The target is a DUF6818 domain-containing protein from Phytophthora, possibly a single domain of it. Its binding site is mostly helical, with an adjoining loop.

Target sequence: MVQRGRRAGYHNYSVNEQMLLCTVAAEVKPLGRNMWEEVALEYNSRRGRSWLERDYDSLRRKFRNLYGKTKPTGNNDGFPPKLRPIALAHEVQYAIEMKGGAHVA

The binder is a nanobody with this starting sequence: QVQLVESGGGLVQAGGSLRLSCAASGSIDSTFAMGWYRQAPGKERELVAAIGILSGRTYYADSVKGRFTISRDNAKNTVYLQMNSLKPEDTAVYYCAAEDSLSLERYWGQGTQVTVSS

Here is the predicted structure of the unmutated complex.
Amino acid sequence: MVQRGRRAGYHNYSVNEQMLLCTVAAEVKPLGRNMWEEVALEYNSRRGRSWLERDYDSLRRKFRNLYGKTKPTGNNDGFPPKLRPIALAHEVQYAIEMKGGAHVA
Amino acid sequence: QVQLVESGGGLVQAGGSLRLSCAASGSIDSTFAMGWYRQAPGKERELVAAIGILSGRTYYADSVKGRFTISRDNAKNTVYLQMNSLKPEDTAVYYCAAEDSLSLERYWGQGTQVTVSS
């Protein structure tokens, strides 16, 4: 059995990893590669001892994946633990876009 | 921690309206979403509506879309649930909830009873 590589979802993020990623992204509000490298430094300095170290590209791709998801249609589960990172990612992406956009009154 | 205080529950006739309020206080800087759940006797607690604190993006259960509206007053750290066209099946204890980025646990209020009579 051939194990798929990183771009095929190998080394999936746990809910705790997703929450840390989103929390760090909220603090940094990354607008480009250099700032995503800041996210990676901070994420890895705060990760659990058993967690895989993640590079900036993995973290950026995972974050994009989280905020690109929609909640299940017709499901009354609301915010089960696995969906909390998705909701957080939406709020963080909104804040990133506000930082990067011009505020014209 | 976050404290949540619900108000606005009560008895109302079918077709009527109620407005629930939930005031949040305490360490709310990491709260990213708030919402309402409900639990009818013998049923599981279910999400009714939620709102993102920064974006204002709203989420609704299909059973309440078009009848219920969640909103937030930024200045008061308060969310509201406007409940219109109420039906007997909306009878439940309604709980305010807050989602926190620093915790996997959801904060809950004590609940407020909504009873819709036919």
């Amino acid at each position: 059995m051939v194990q798929r590589g990183r771009r095929a979802g190998y080394h999936n993020y746990s809910v705790n990893e997703q929450m840390l990623l989103c929390t760090v992204a909220a603090e940094v509000k990354p607008l480009g590669r250099n700032m995503w490298e800041e996210v990676a430094l901070e994420y890895n300095s705060r990760r659990g001892r058993s967690w895989l170290e993640r590079d900036y590209d993995s973290l950026r791709r995972k974050f994009r994946n989280l905020y690109g998801k929609t909640k299940p249609t017709g499901n009354n589960d609301g915010f089960p633990p696995k969906l909390r990172p998705i909701a957080l990612a939406h709020e963080v992406q909104y804040a990133i876009e506000m930082k990067g956009g011009a505020h014209v009154a | 921690q976050v404290q949540l205080v619900e108000s606005g529950g009560g008895l109302v006739q079918a077709g009527g309206s109620l407005r629930l309020s939930c005031a949040a206080s305490g360490s709310i800087d990491s709260t990213f979403a708030m919402g309402w759940y409900r639990q009818a006797p013998g049923k599981e607690r279910e999400l009714v509506a939620a709102i993102g604190i920064l974006s204002g993006r709203t989420y609704y259960a299909d059973s309440v879309k078009g009848r219920f509206t969640i909103s937030r007053d930024n200045a008061k750290n308060t969310v509201y649930l406007q409940m219109n066209s109420l039906k007997p099946e909306d009878t439940a204890v309604y709980y305010c909830a807050a989602e926190d980025s620093l915790s996997l646990e959801r904060y809950w209020g004590q609940g407020t009873q909504v009873t819709v009579s036919s």

All structures and outcomes here are computed rather than measured. Numbering is sequential along each chain and follows no antibody scheme.

Initially, the binder's CDR1 loop rests on target Arg84, Ala87 and Leu88, CDR2 hydrogen-bonds to target His90 and Glu91, and CDR3 reaches target Asn16, Thr23 and Arg84. Each design mutates the parent sequence, the best binder so far, and is compared with it. Mutations carry forward only where stated.

How does G52F alter the interaction between the binder and the target?

Result: The predicted interaction is diminished. Binder Gly52, in CDR2, only grazes target Glu91, and the mutant has no reliable pose. The ring may be hard to accommodate in this particular parent.

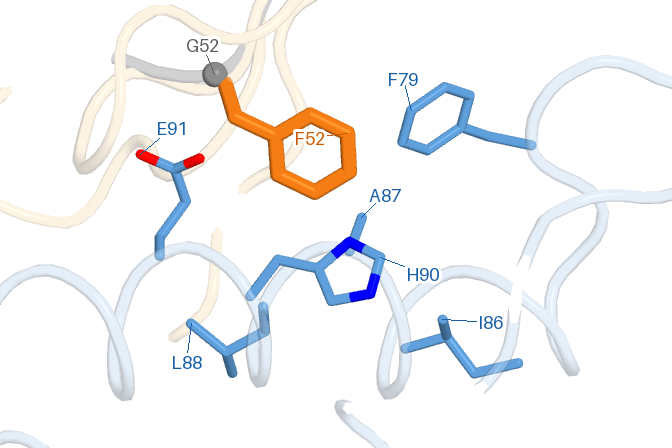
G52F overlaid on the parent's pose, with the old residue gray, the new one orange, and target residues including Phe79, Ala87 and Glu91 blue. Dashes in these pictures mark polar contacts in a single prediction; some don't hold up in repeat predictions, and the text doesn't count them.

Does A33L weaken the interaction?

Result: No, it is predicted to tighten, and A33L is kept. In CDR1, Ala33 scarcely reaches target Phe79, whereas leucine packs against target Ala87. The pose shifts and binder Phe32 leaves target Arg84. The longer side chain probably fills a nonpolar gap.

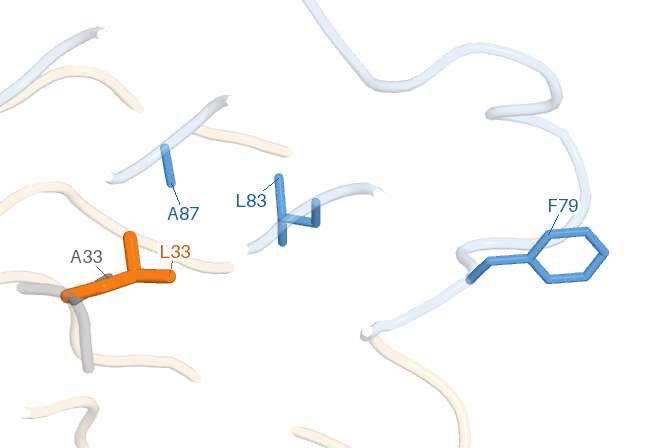
A33L with target Phe79, Leu83 and Ala87.

Were the binder to carry F32W, how would it fare relative to the parent sequence?

Result: Likely far worse. Phe32, in CDR1, lies against target Ala87, Leu88 and Glu91. With tryptophan the binder cannot be placed reliably, so contacts do not reveal the cause.

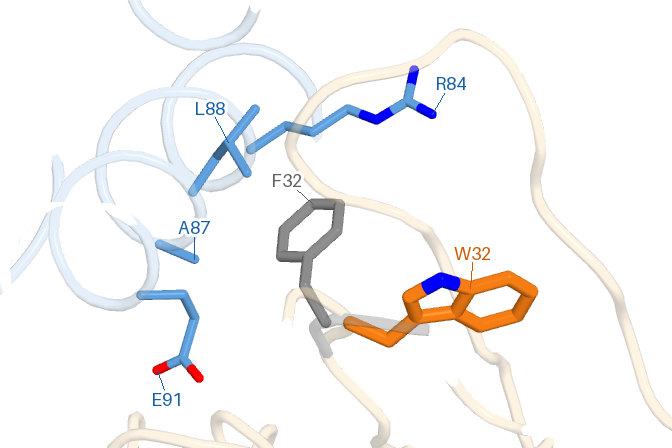
F32W overlaid on the parent's pose, with target Arg84, Ala87, Leu88 and Glu91.

How do S30N, F32W and L102I together alter the interaction?

Result: The predicted interaction is enhanced, and all three are kept. Binder Trp32 retains phenylalanine's partners and adds target Phe79 and Arg84. At previously unengaged positions, CDR1's Asn30 brushes target Thr23 and Glu27, and CDR3's Ile102 meets target Leu20 and Thr23.

The pose shifts: framework Leu47 gains a backbone hydrogen bond with target Asn76, while binder Arg57 leaves target His90. Since F32W alone fared badly, its effect apparently depends on the accompanying mutations.

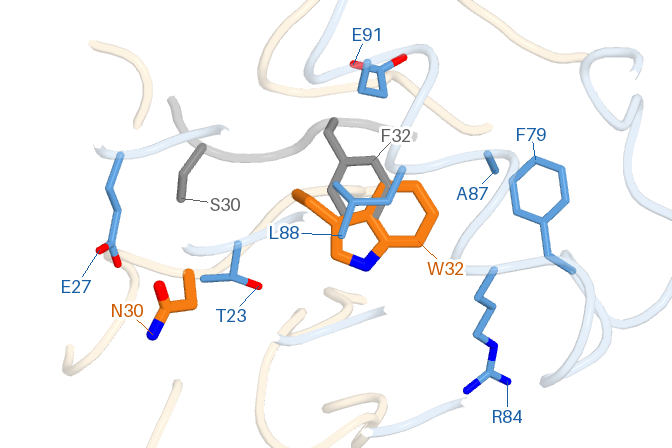
F32W and S30N with target residues including Thr23, Glu27, Arg84 and Leu88.

Does S101R weaken the interaction?

Result: Yes, it is predicted to. Like Ser101 in CDR3, arginine hydrogen-bonds to target Thr23, and it adds packing there and against target Leu88. However, binder Ile102 loses target Leu20, and binder Arg106 loses its salt bridge to target Asp77. The extra bulk may unsettle the loop.

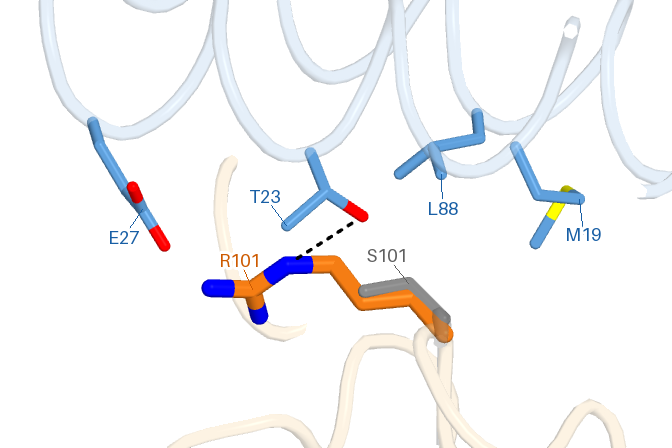
S101R with target Met19, Thr23, Glu27 and Leu88.

Were the binder to carry S55G, how would it fare?

Result: Likely far worse, with no dependable pose. Ser55, in CDR2, hydrogen-bonds to target Glu91 through both backbone and side chain and touches target Tyr94. Glycine removes the hydroxyl and may loosen the loop.

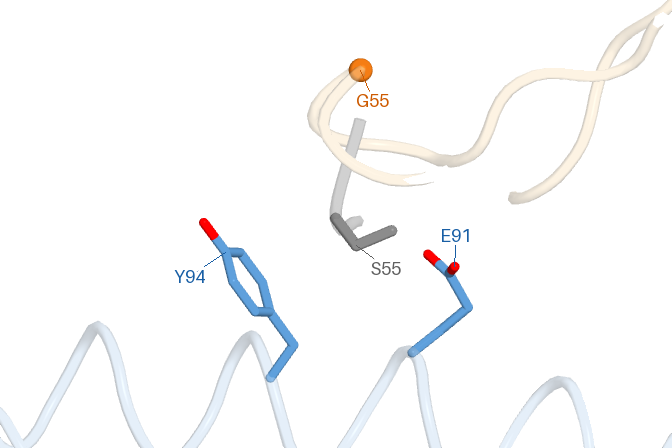
S55G overlaid on the parent's pose, with target Glu91 and Tyr94.

How does G52F alter the interaction in the current parent sequence?

Result: The predicted interaction is greatly enhanced, and G52F is kept. Where glycine only grazes target Glu91, the ring packs against it and target Phe79, plausibly filling empty space. Binder Trp32 gives up those two residues and gains target Met19, binder Leu54 trades packing against target Glu91 for Ala26, and framework Glu46 meets target Asn76. The same mutation hurt the starting design, so the intervening changes may have made room for it.

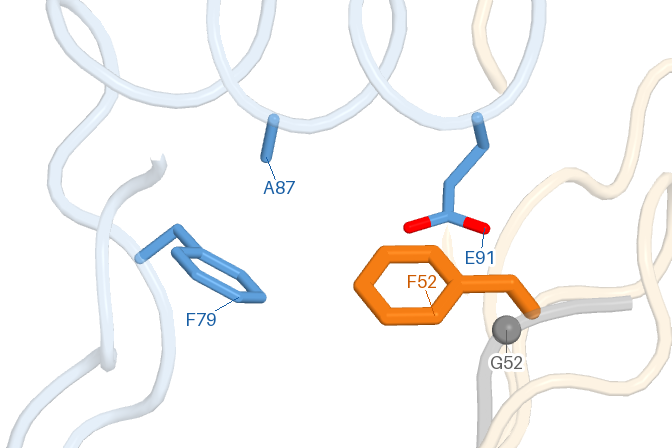
G52F with target Phe79, Ala87 and Glu91.

Does R57K weaken the interaction?

Result: Yes, weaker binding is predicted. Arg57, in CDR2, forms a salt bridge with target Glu91 and lies against target Tyr94. Lysine loses both but stays near the like charge of target Lys71, and several neighbouring contacts rearrange. Arginine's reach and flat guanidinium group seem to matter beyond charge alone.

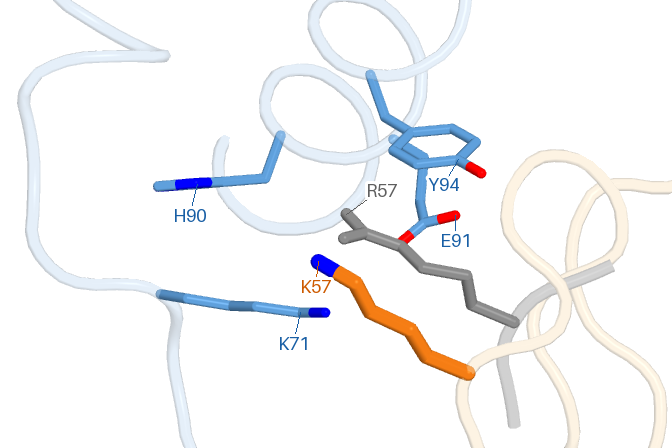
R57K with target Lys71, His90, Glu91 and Tyr94.

Were the binder to carry S55T and L104M, how would it fare?

Result: Likely better, and both are kept. Binder Thr55 preserves serine's contacts with target Glu91 and Tyr94. In CDR3, Leu104 touches target Asn16 and Met19, whereas flexible methionine reaches target Val15, Met19, Pro81 and Arg84, with a backbone hydrogen bond to Arg84. That broader fit may explain the gain, though neither mutation is tested alone.

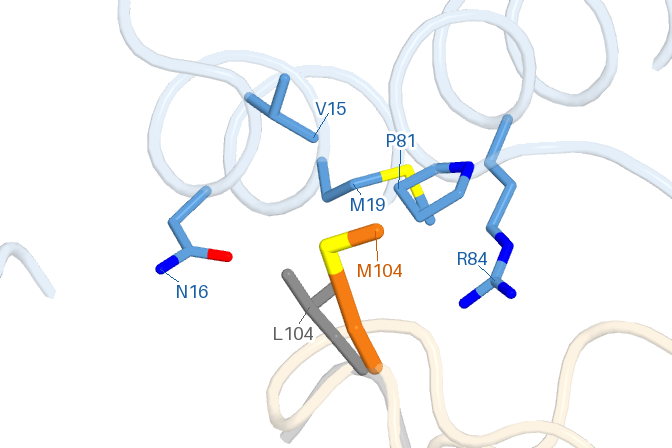
L104M with target Val15, Asn16, Met19, Pro81 and Arg84.

How do R57L, S101G and R106N alter the interaction?

Result: The predicted interaction is greatly diminished, and no trustworthy pose emerges. The replaced side chains provide salt bridges to target Glu91 and Asp77 and a hydrogen bond to target Thr23. Any of these losses could contribute.

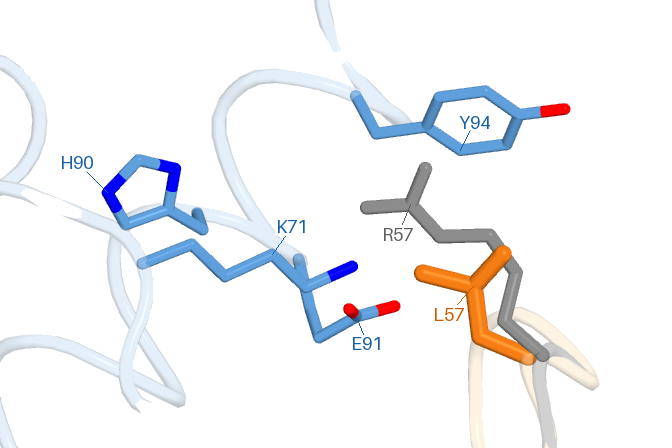
R57L overlaid on the parent's pose, with target Lys71, His90, Glu91 and Tyr94.

Do R57Y and E99L weaken the interaction?

Result: Yes, severely in the prediction, leaving the pose uncertain. Binder Arg57 pairs with target Glu91, and CDR3's Glu99 with target Arg84. Uncharged replacements cannot form either salt bridge, a probable cause.

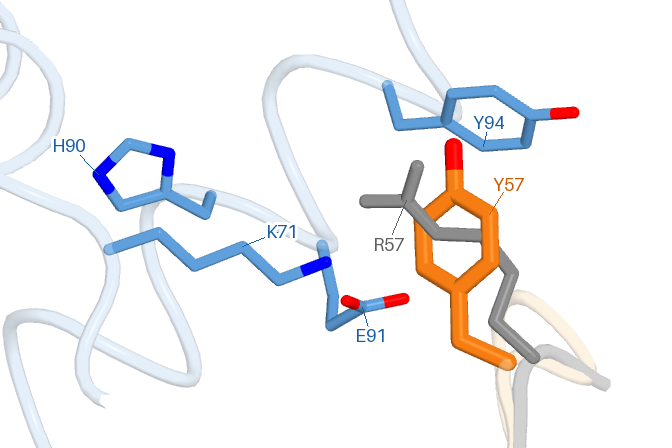
R57Y overlaid on the parent's pose, with target Lys71, His90, Glu91 and Tyr94.

Were the binder to carry F52M, T55S and M104L, how would it fare?

Result: Likely far worse. Binder Met52 still touches target Phe79 and Glu91, and binder Ser55 still hydrogen-bonds to the latter. But binder Leu104 loses target Val15, Pro81 and Arg84, while binder Leu54 loses target Ala26 and Ala95. Poorer packing is plausible, with no single mutation clearly responsible.

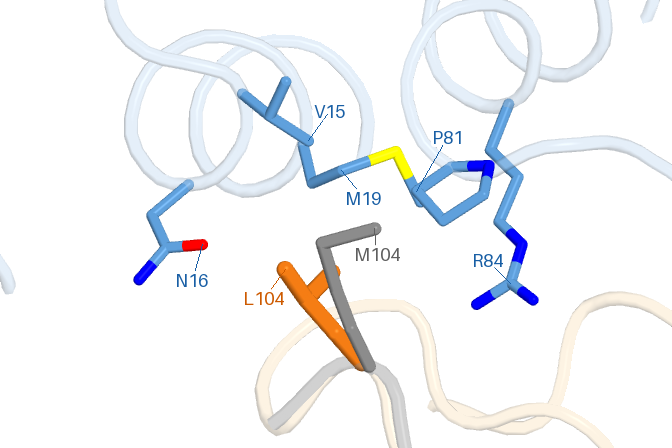
M104L with target Val15, Asn16, Met19, Pro81 and Arg84.

How do L33F and E99I alter the interaction?

Result: The modelled interaction is greatly diminished, without a reliable pose. Binder Leu33 now rests against target Phe79, where a ring might crowd, and isoleucine cannot replace binder Glu99's salt bridge to target Arg84. The two effects cannot be separated.

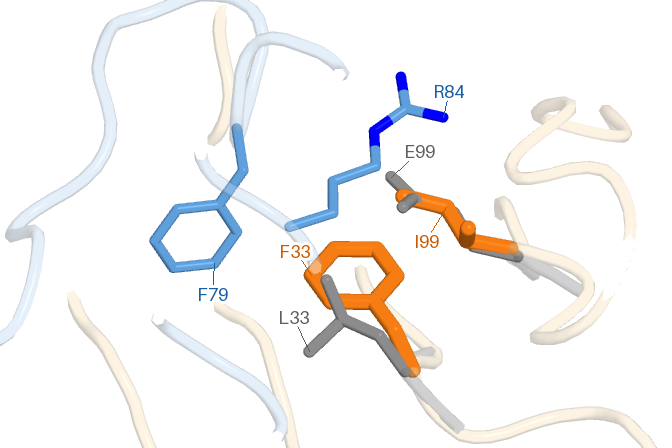
L33F and E99I overlaid on the parent's pose, with target Phe79 and Arg84.

Does F52H weaken the interaction?

Result: Yes, much weaker binding is predicted, and the placement becomes doubtful. Histidine is smaller and more polar than binder Phe52, so it probably packs less well against target Phe79 and Glu91.

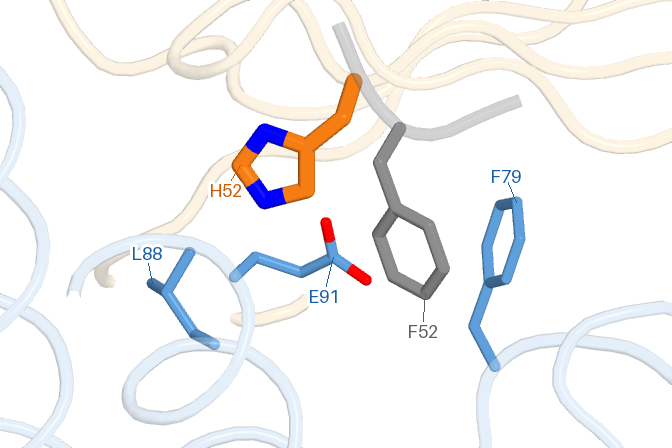
F52H with target Phe79, Leu88 and Glu91.

Were the binder to carry W32F, T55S and I102L, how would it fare?

Result: Likely far worse. Binder Phe32 keeps target Met19, Arg84 and Leu88 but loses Ala87, and binder Met104 loses target Val15. Binder positions 55 and 102 keep their partners. These modest changes do not fully explain so large a drop.

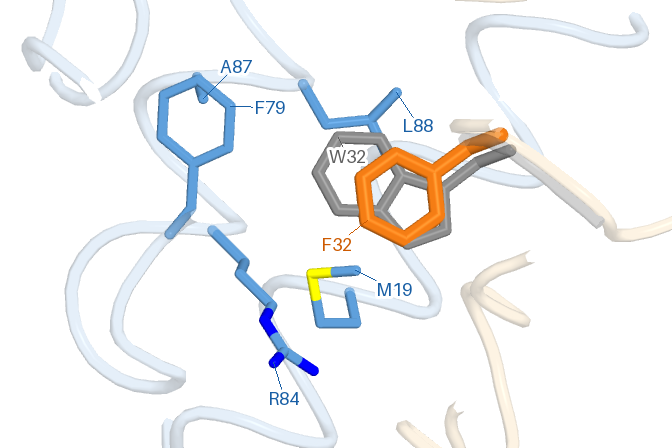
W32F with target Met19, Phe79, Arg84, Ala87 and Leu88.

How do W32F, T55S and R106E alter the interaction?

Result: The predicted interaction is greatly diminished, with no convincing pose. Binder Arg106, in CDR3, holds target Asp77 by a salt bridge and a hydrogen bond to its backbone. Glutamate could repel that aspartate, though the two smaller side chains may also contribute.

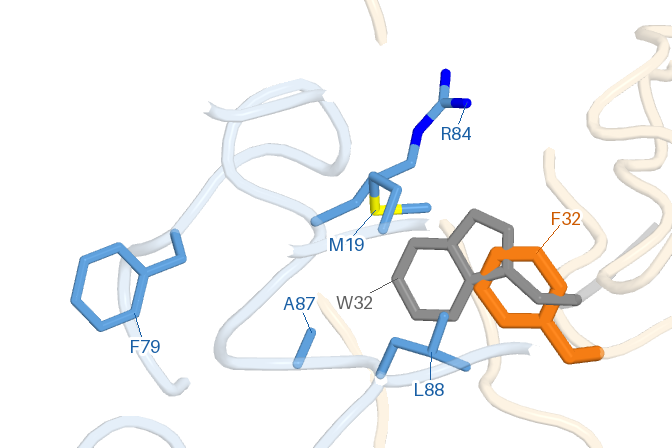
W32F beside target Met19, Phe79, Arg84, Ala87 and Leu88.

Do R57I, E99V and M104F weaken the interaction?

Result: Yes, a large loss is predicted, and the pose is unresolved. The charges that pair with target Glu91 and Arg84 disappear, and a rigid ring may fit less well than binder Met104 among target Val15, Met19 and Pro81.

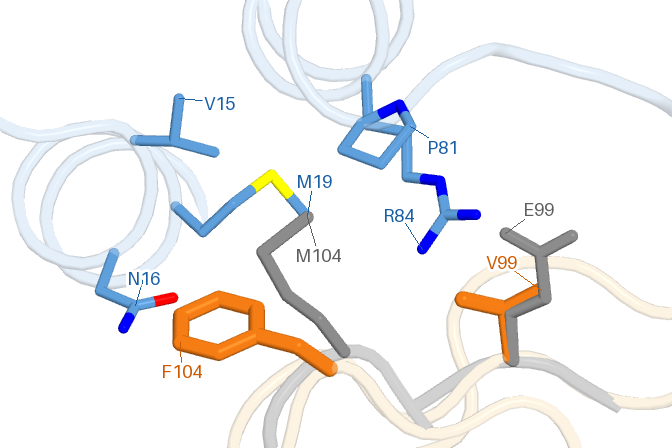
M104F and E99V overlaid on the parent's pose, with target residues including Val15, Met19, Pro81 and Arg84.

The best design carries S30N, F32W, A33L, G52F, S55T, L102I and L104M. It is predicted to bind far better than the starting nanobody, with a confidently modelled interface.

Final sequence: QVQLVESGGGLVQAGGSLRLSCAASGSIDNTWLMGWYRQAPGKERELVAAIFILTGRTYYADSVKGRFTISRDNAKNTVYLQMNSLKPEDTAVYYCAAEDSISMERYWGQGTQVTVSS

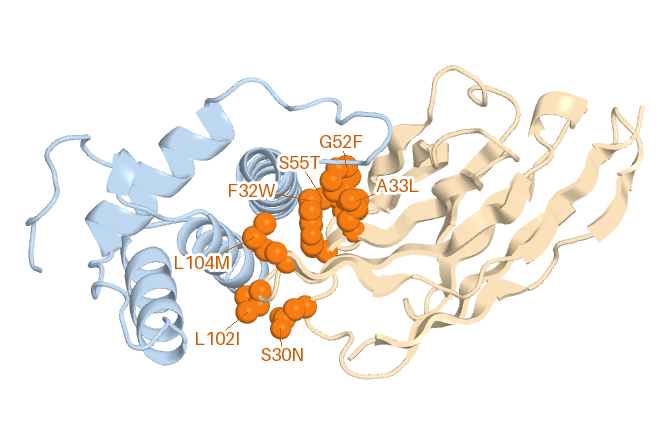
The final complex, with the target pale blue, the binder pale orange, and side chains that differ from the start as orange spheres.

Against this target, the predictions favor nonpolar packing bordered by salt bridges. Binder Trp32 covers target Met19, Arg84, Ala87 and Leu88, while binder Leu33 and Phe52 meet target Phe79. In CDR3, Ile102 lies against target Leu20 and Thr23, and Met104 reaches target Val15 and Pro81. Only the gains from Leu33 and Phe52 are isolated by single mutations.

The predictions also favor small hydroxyl side chains at binder positions 55 and 101, facing target Glu91 and Thr23, and arginine at 57 to pair with target Glu91. Binder Glu99 and Arg106 appear worth keeping for target Arg84 and Asp77, though they were only changed in combination. The changes to avoid are removing these charges, or placing histidine at 52, glycine at 55, lysine at 57 or arginine at 101. Large aromatic residues need the surrounding sequence to suit them: Trp32 and Phe52 are each disfavored in an earlier parent, yet both belong to the best design.